The target was an acylphosphatase from Lactobacillaceae.

Target sequence: MITNEIIVHGLVQGVGFRFMTKLVADQLHVFGTVENLANGDVRIVAQADSETMTHFLTKIKASPSPSGHVETMQVRELTDVQPLHSFRVTG

Starting nanobody, numbered sequentially along the chain: QVKLEESGGGLVQAGRSLRLSCAASEHNLGLYAMGWFRQAPGKERESVAVIEPGDGRTSYADSVKGRFTISRDNAKKTLYLQMNSLKPEDTAVYYCAANNYSTGLKVSWGQGTQVTVSS

Structure prediction before any mutation:
């Protein structure tokens, strides 16, 4: 199990990005959260095995929302994170 | 879990209009993110339109912008997709989806309704 923080920059707010991220996460069995940040970015916390994480990041980079566009994606591994059991839109 | 049932599909000539309905089992649809999706034979399911909870901000796939409109009516517990200027490329099974963000539950899906657009 890997836990990553993913900061997504681009046309990612007001375009259904969080809803579509939730949908992708549910289908791939990824746990975590997604939220809009005040600066216009989207913050994702994702927890999954290594293979699933690679698939998830590929889907997010391509933008899960057809109205959205991902310009950059910064991925940072988090340590000491307890196991998660759902994927939620938190903000 | 909200239950969803689509209706209003059928065979329609290109250039004409059709309105899809999605009946929901819950009141207060404004608490839900909702959307319409479609899947043509041999293709992946794709997002068509999404409406956000709260203020109801909408978004659309580029291929349907200006032709399709998503809306909802809380009193009737119904999500709509108004499809104008239909094209053969719009032929697909159309699905309704919903999620209440506060619950952590998975996205709920309807059974789908077939739309066939003839030349």
């Amino acid at each position: 199990m890997i836990t990553n923080e993913i900061i997504v920059h681009g046309l990612v707010q007001g375009v259904g990005f969080r809803f579509m991220t939730k949908l992708v996460a549910d289908q791939l069995h990824v746990f975590g959260t997604v939220e809009n940040l005040a600066n216009g970015d989207v913050r994702i916390v994702a927890q999954a095995d290594s293979e699933t994480m690679t698939h998830f990041l590929t889907k997010i980079k391509a933008s899960p929302s057809p109205s959205g566009h991902v310009e950059t994606m910064q991925v940072r591994e988090l340590t000491d994170v307890q196991p998660l059991h759902s994927f939620r839109v938190t903000g | 879990q909200v239950k969803l049932e689509e209706s209003g599909g059928g065979l329609v000539q290109a250039g004409r209009s059709l309105r899809l309905s999605c009946a929901a089992s819950e009141h207060n649809l404004g608490l839900y993110a909702m959307g319409w999706f479609r899947q043509a034979p041999g293709k992946e399911r794709e997002s068509v339109a999404v409406i956000e909870p709260g203020d109801g901000r909408t978004s659309y796939a580029d291929s349907v912008k200006g032709r399709f409109t998503i809306s909802r009516d809380n009193a009737k517990k119904t999500l709509y997709l108004q499809m104008n200027s239909l094209k053969p490329e719009d032929t697909a099974v159309y699905y309704c989806a919903a999620n209440n963000y506060s619950t952590g539950l998975k996205v709920s899906w309807g059974q789908g309704t077939q739309v066939t657009v003839s030349s």

All structures and binding outcomes here were computed, and none was measured.

## Variant 1

The swaps p.Gly35Asp in CDR1 and p.Ala98Val in CDR3 were predicted to be severely damaging. Gly35 had grazed the target's Phe19, while Ala98 had no stable contact. The variant could not be placed reliably, so the starting design remained the current lead. A carboxylate beside an aromatic ring may have been costly, but the swaps were not separated.

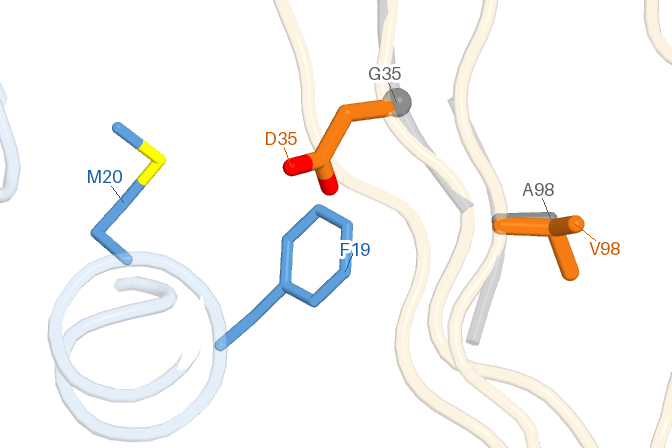
p.Gly35Asp and p.Ala98Val laid onto the earlier pose near target Phe19 and Met20, with old side chains gray, new ones orange and target residues blue. Throughout, dashed lines are the polar contacts of just the one model drawn; the text follows the consensus of the predictions, so the two can differ.

## Variant 2

With p.Asn99His in CDR3, the nanobody was a better predicted binder and became the current lead. Asn99 had rested against the target's Phe19, and histidine reached Lys22 as well, its ring probably covering more of this helix. Binder Glu52 gained a hydrogen bond to the target's Gly16 backbone, while binder Val107 lost its backbone bond to target Asp26.

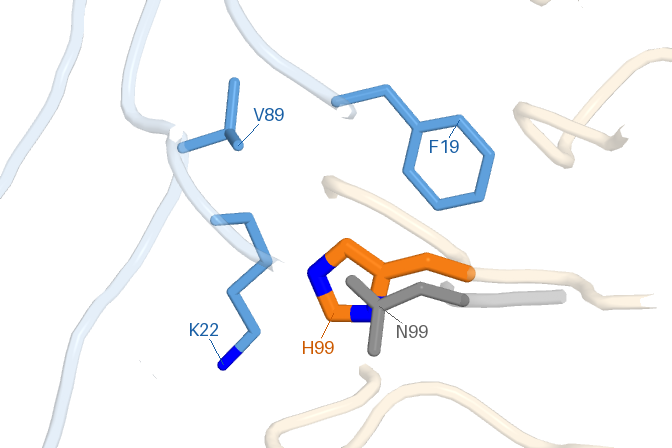
p.Asn99His with target Phe19, Lys22 and Val89.

## Variant 3

The pair p.Arg57Gly in CDR2 and p.Ser102Lys in CDR3 was superior by the score, and both were carried forward. Position 57 only brushed the target's Gly14 before and after, whereas position 102 went from slight contact to a backbone hydrogen bond with target Arg88. Binder Ser59 gained hydrogen bonds to target Ser65 and the Ser67 backbone, and binder Glu52 settled against Gly16. Removing the arginine may have let CDR2 sit closer, though neither swap could be credited alone.

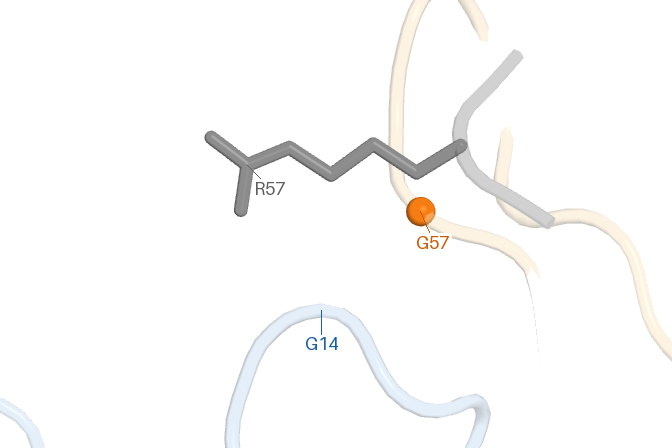
p.Arg57Gly beside target Gly14.

## Variant 4

Combining p.Gly57Asp with p.His99Gly gave a far poorer predicted binder. Asp57 stayed marginal to the target's Gly14, but Gly99 gave up Lys22 and hardly reached Phe19. Binder Ser59 lost its bonds to target Ser65 and Ser67. New packing by binder Leu105 on target Phe19, Lys22 and Val89 apparently did not compensate.

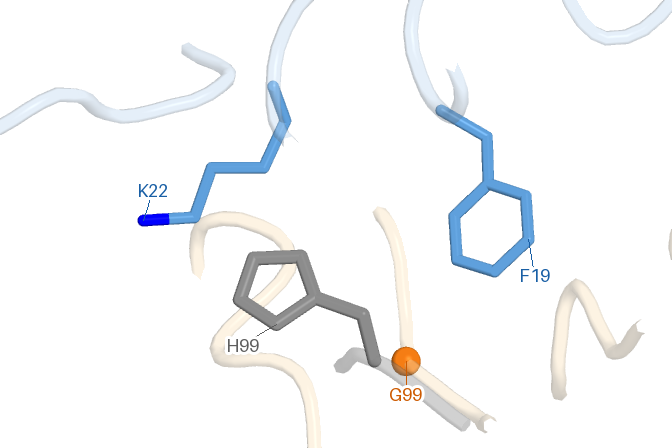
p.His99Gly with target Phe19 and Lys22.

## Variant 5

A variant with p.Leu31Arg in CDR1 and the reversion p.His99Asn was inferior by the score. Position 31 had no lasting target contact either way, and Asn99 still met the target's Phe19 and Lys22. Binder Leu105 gained packing on target Arg88, but binder Ser59 and Tyr101 lost bonds to the backbones of Ser67 and Phe19, respectively. The result agreed with the earlier preference for histidine, although Arg31 may have contributed.

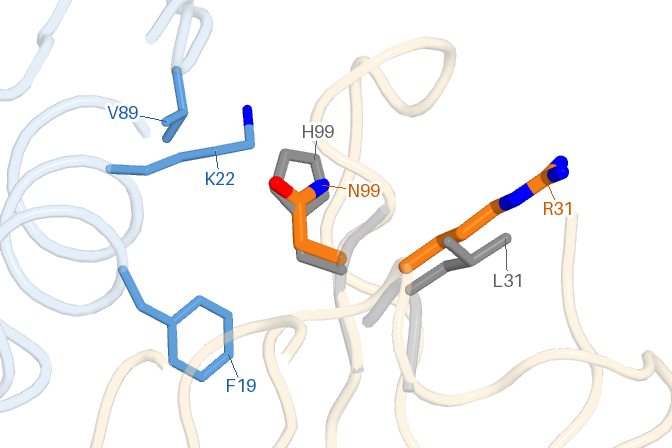
p.His99Asn and p.Leu31Arg, with target Phe19, Lys22 and Val89.

## Variant 6

Together, p.Ala33Pro in CDR1 and p.Lys102Arg were predicted to be highly damaging. Proline kept alanine's contact with the target's Phe19, but Arg102 lost the backbone bond to target Arg88, and binder Tyr101 lost its bond to the Phe19 backbone. Proline lacks an amide hydrogen and restricts the chain, so it may have distorted the surface around Phe19.

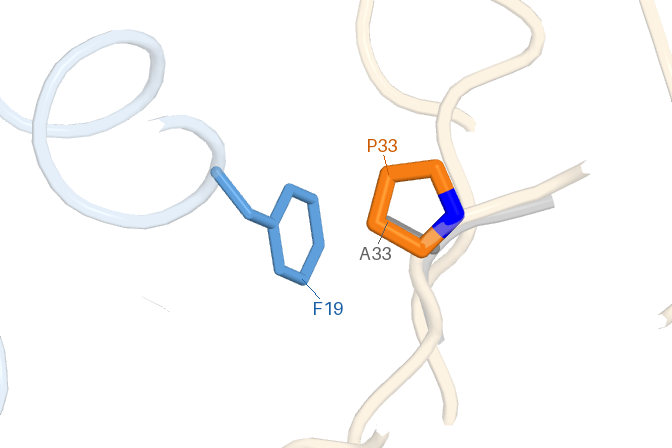
p.Ala33Pro against target Phe19.

## Variant 7

The swaps p.Ser59Asn in CDR2 and p.Tyr101Leu in CDR3 were far inferior by the score. Asn59 kept the bond to the target's Val15 backbone, but lost those to Ser65 and Ser67, merely resting against the latter. Tyr101 had touched target Arg18 and Val89 and bonded to the Phe19 backbone, whereas leucine reached only Val89. Binder Glu52 also lost its Gly16 packing and its salt bridge to Arg18. Either swap could have been responsible.

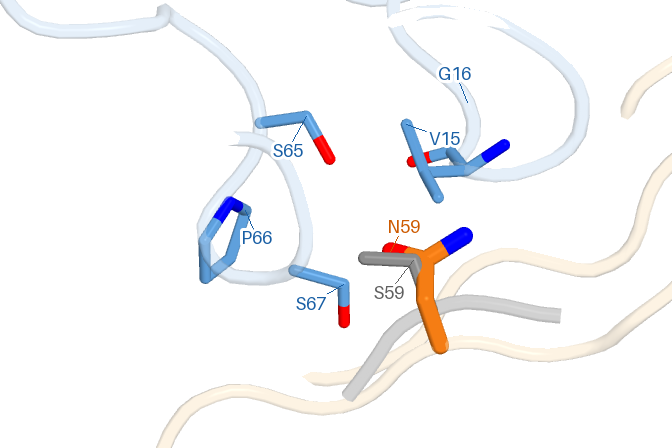
p.Ser59Asn among target Val15, Gly16, Ser65, Pro66 and Ser67.

## Variant 8

On its own, p.Tyr101Arg made a much poorer predicted binder. Tyrosine had lain against the target's Arg18 and Val89, but with arginine no dependable pose emerged. The likely problems were the missing ring and a positive charge next to Arg18.

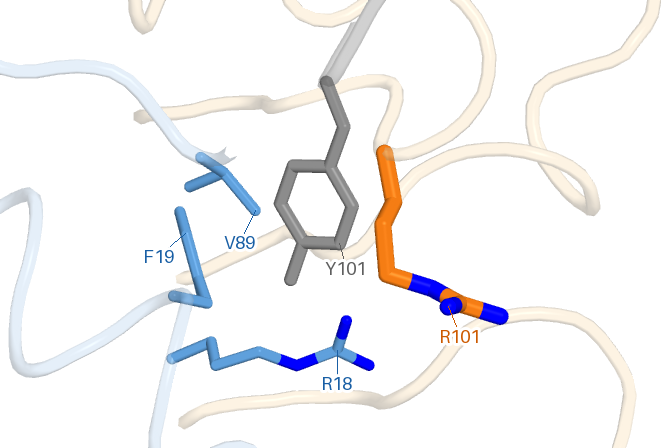
p.Tyr101Arg with target Arg18, Phe19 and Val89.

## Variant 9

The CDR3 swaps p.Tyr101Phe and p.Leu105Ile were predicted to be advantageous, and both entered the current lead. Phenylalanine kept the contacts with the target's Arg18 and Val89, and exchanged tyrosine's hydrogen bond to Phe19 for packing against it. Ile105 preserved the backbone bond to target Lys22, while binder Glu52 lost its salt bridge to Arg18. The ring thus seemed to matter more than the hydroxyl, though the gain could have come from either swap.

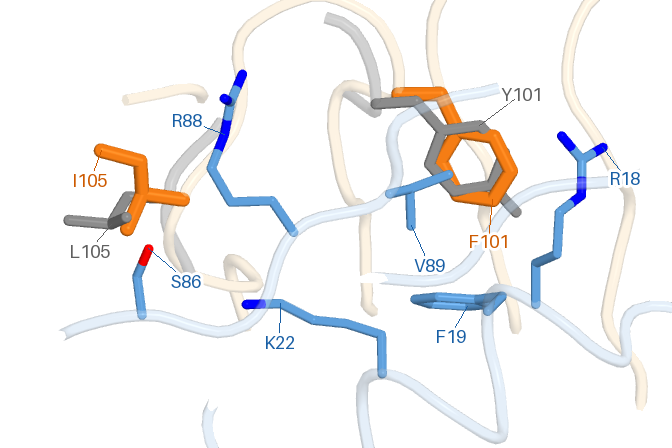
p.Tyr101Phe and p.Leu105Ile, with target Arg18, Phe19, Lys22, Ser86, Arg88 and Val89.

## Variant 10

In CDR3, p.Val107Ile was predicted to be tolerated, with essentially no change, and was not kept. Both residues lay against the target's Phe19, Lys22 and Leu23, and binder Trp109 gained contact with Leu23. The patch appeared to have room for the extra carbon without rewarding it.

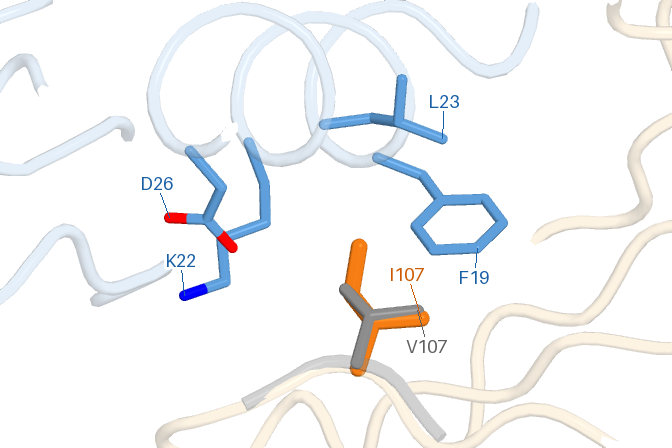
p.Val107Ile with target Phe19, Lys22, Leu23 and Asp26.

## Variant 11

Pairing p.Ser59Asn with p.Phe101Ile produced a far poorer predicted binder. Asn59 held bonds to the target's Val15 backbone and to Ser67, but lost those to Ser65 and the Ser67 backbone. Binder Glu52 lost its packing on Gly16. Like leucine earlier, Ile101 touched only target Val89, suggesting that a branched aliphatic side chain could not also span Arg18 and Phe19.

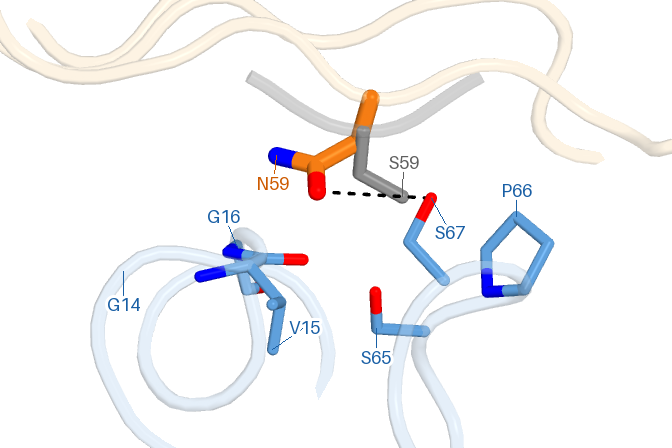
p.Ser59Asn with target Gly14, Val15, Gly16, Ser65, Pro66 and Ser67.

## Variant 12

The adjacent CDR2 swaps p.Gly57Leu and p.Thr58Ile were markedly inferior by the score. Leu57 made fuller contact with the target's Gly14, while Ile58 lost threonine's light contacts with Gly14, Val15 and Ser67. The salt bridge from binder Glu52 to target Arg18 returned. These contacts did not explain so large a drop.

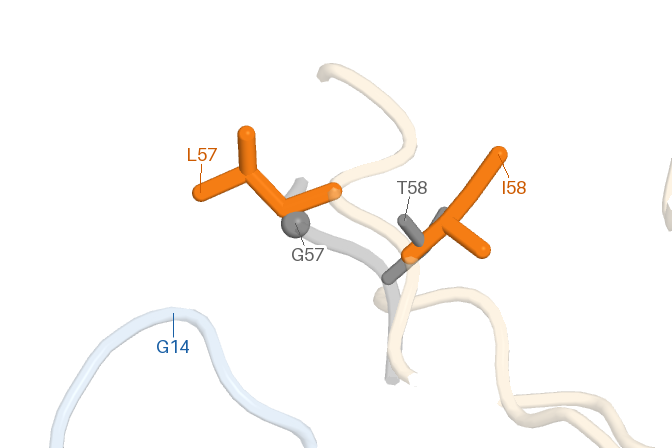
p.Gly57Leu and p.Thr58Ile near target Gly14.

## Variant 13

Introducing p.Ala33Ser with p.Val107Ile was predicted to be strongly damaging. Ser33 still met the target's Phe19, and Ile107 kept valine's partners. Binder Glu52 regained its bridge to target Arg18, and binder Trp109 touched Leu23. Since p.Val107Ile alone had been neutral, serine was the likely cause, perhaps because its hydroxyl was poorly satisfied against a nonpolar ring.

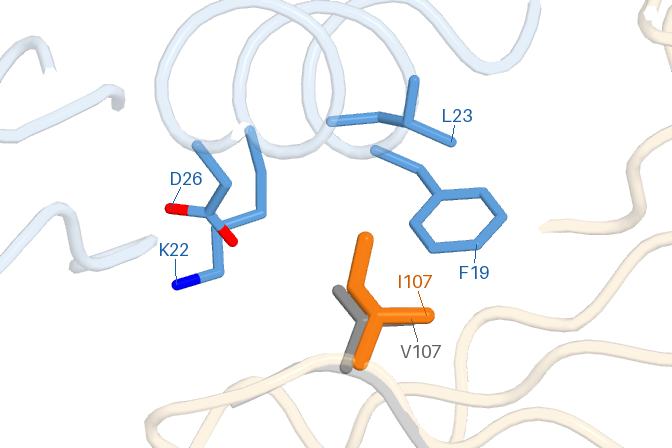
p.Val107Ile beside target Phe19, Lys22, Leu23 and Asp26.

## Variant 14

With p.Gly57Lys and, at the base of CDR3, p.Ala97Ile, the nanobody was a much poorer predicted binder. Lys57 only skimmed the target's Gly14, as glycine had. Ile97 pressed on target Phe19, which alanine had hardly reached, and binder Phe37 lost contact with that ring, possibly through crowding. Binder Glu52 regained the Arg18 bridge but lost its packing on target Gly14 and Gly16.

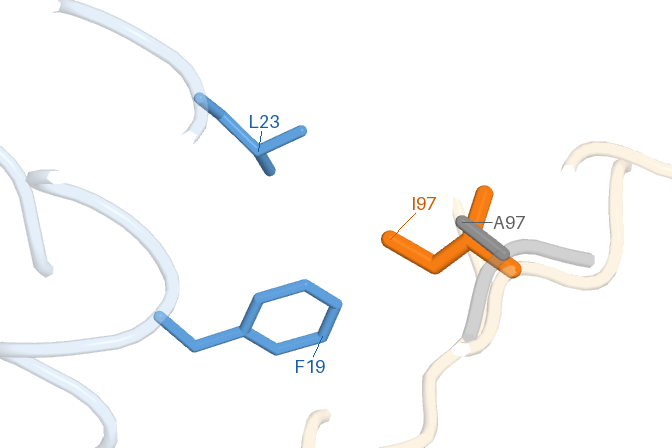
p.Ala97Ile with target Phe19 and Leu23.

## Variant 15

The single swap p.Lys102Gln was about level by the score, and the current lead kept lysine. By this stage Lys102 only grazed the target's Arg88, and glutamine did the same, so the charge here seemed unimportant.

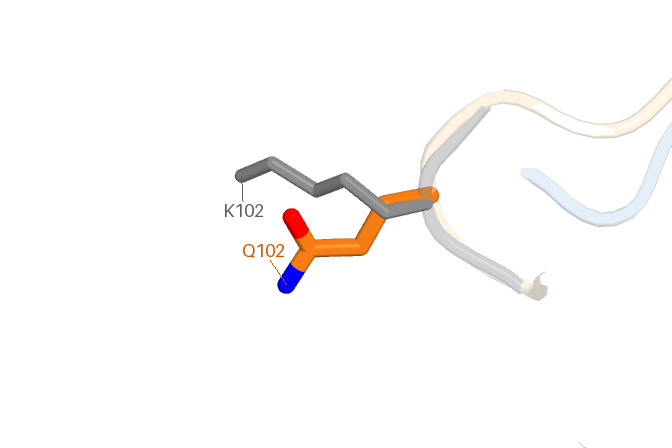
p.Lys102Gln, with no target residue close enough to be drawn.

## Variant 16

The combination of p.Phe101Ala and p.Val107Gln was predicted to be severely damaging. Phe101 had covered the target's Arg18, Phe19 and Val89, and Val107 had covered Phe19, Lys22 and Leu23. No reliable pose remained, plausibly because both swaps removed hydrophobic surface around Phe19.

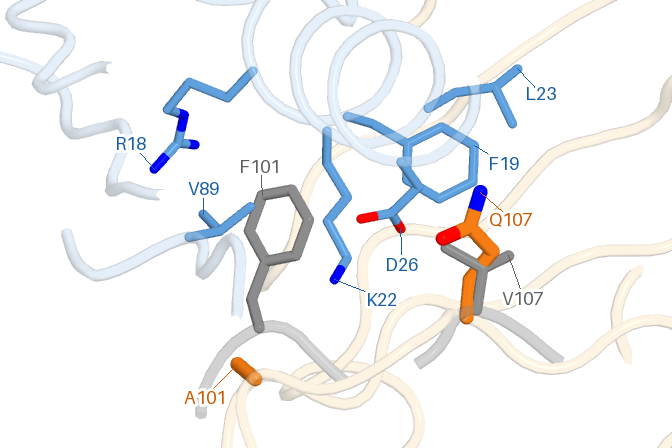
p.Val107Gln and p.Phe101Ala, with target Arg18, Phe19, Lys22, Leu23, Asp26 and Val89.

## Variant 17

A variant carrying p.Met34Tyr in CDR1 and p.His99Glu was far inferior by the score. Position 34 remained marginal to the target's Phe19. Glu99 left Lys22 and bonded to the target backbone from Gly16 through Phe19, at the start of a helix, where free amides attract carboxylates. The nanobody had adopted a different pose, however, so these bonds were not additions to the existing interface.

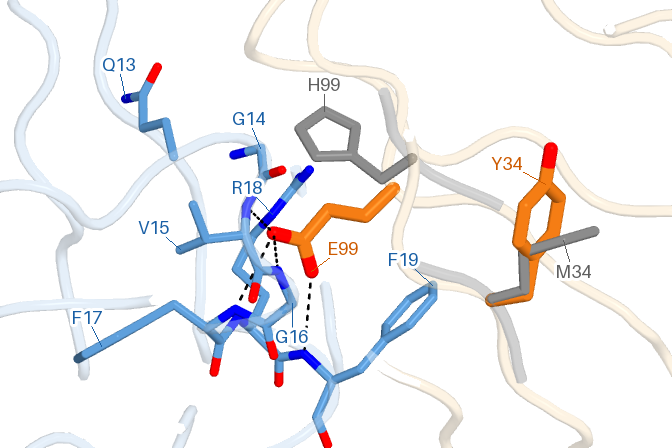
p.His99Glu and p.Met34Tyr, with the old binder laid onto the new pose beside target Gln13 through Phe19.

## Variant 18

By itself, p.Ala33Val gave a far poorer predicted binder. Valine touched the target's Phe19 as alanine had, and binder Glu52 regained its bridge to Arg18. No lost contact accounted for the drop. Taken with proline and serine, it suggested that this site favored a side chain both tiny and nonpolar.

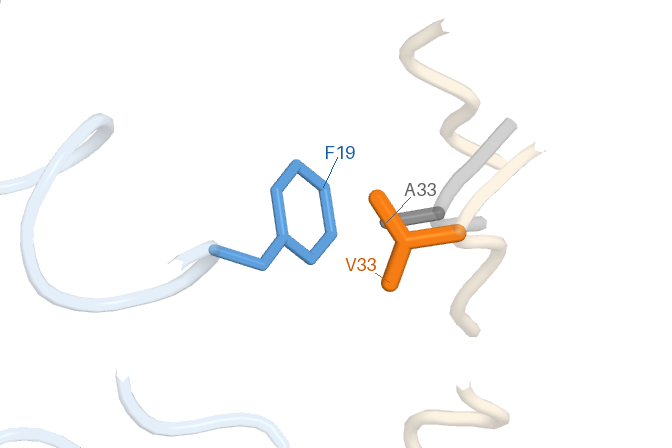
p.Ala33Val against target Phe19.

## Variant 19

In CDR2, p.Glu52Arg with p.Thr58Val was predicted to be highly damaging. Glu52 had lain against the target's Gly14 and Gly16 and bonded to the Gly16 backbone, while Thr58 had made only light contacts. The variant could not be positioned with confidence. Charge reversal near backbone amides and target Arg18 was a plausible cause, though it was not tested alone.

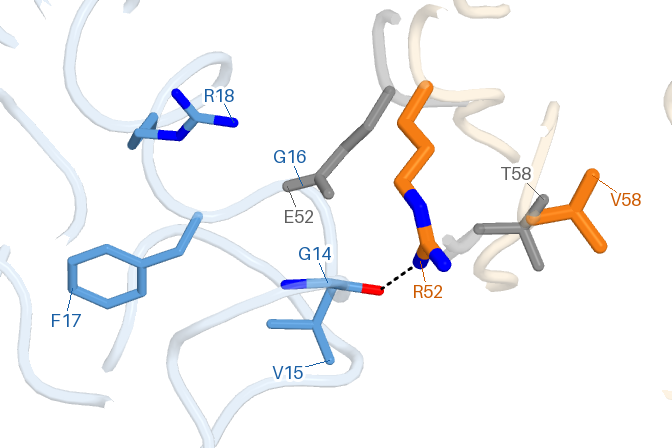
p.Glu52Arg and p.Thr58Val, with target Gly14, Val15, Gly16, Phe17 and Arg18.

## The final design and what the target favored

The best design was variant 9, carrying p.Arg57Gly, p.Asn99His, p.Tyr101Phe, p.Ser102Lys and p.Leu105Ile. It was a far better predicted binder than the start, with a confidently modelled interface.

Final sequence: QVKLEESGGGLVQAGRSLRLSCAASEHNLGLYAMGWFRQAPGKERESVAVIEPGDGGTSYADSVKGRFTISRDNAKKTLYLQMNSLKPEDTAVYYCAAHNFKTGIKVSWGQGTQVTVSS

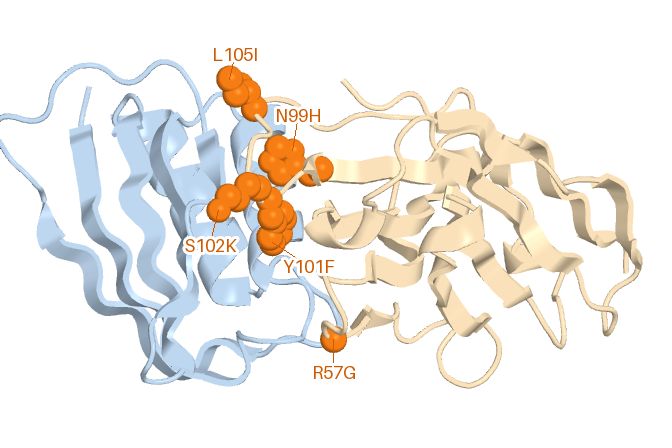
The final complex, with the target pale blue, the binder pale orange and side chains that differ from the start as orange spheres.

The predictions favored a close, largely nonpolar enclosure of the target's Phe19, formed by binder Ala33, Phe37, Val50, His99, Phe101 and Val107. They preferred alanine at 33, histidine at 99 and an aromatic ring at 101, with valine or isoleucine at 107. Binder Phe37 and Ser47 covered target Met20, and Phe37 and Val107 covered Leu23.

Around this core, the favored design used polar anchors: binder Glu52 to the target's Gly16 backbone, Ser59 to Val15, Ser65 and Ser67, and the backbones of Tyr60 and Ile105 to Ser67 and Lys22, respectively. Glycine at 57 was favored only in combination, and position 102 accepted lysine or glutamine.

The predictions argued against enlarging Ala33 or replacing the ring at 101. Less certainly, since these swaps came in pairs, they disfavored bulk at 97, acids at 35 or 99, arginine at 52 and asparagine at 59. The salt bridge from binder Glu52 to target Arg18 was not a useful goal in itself, as the best design lacked it and several much poorer predicted binders had it.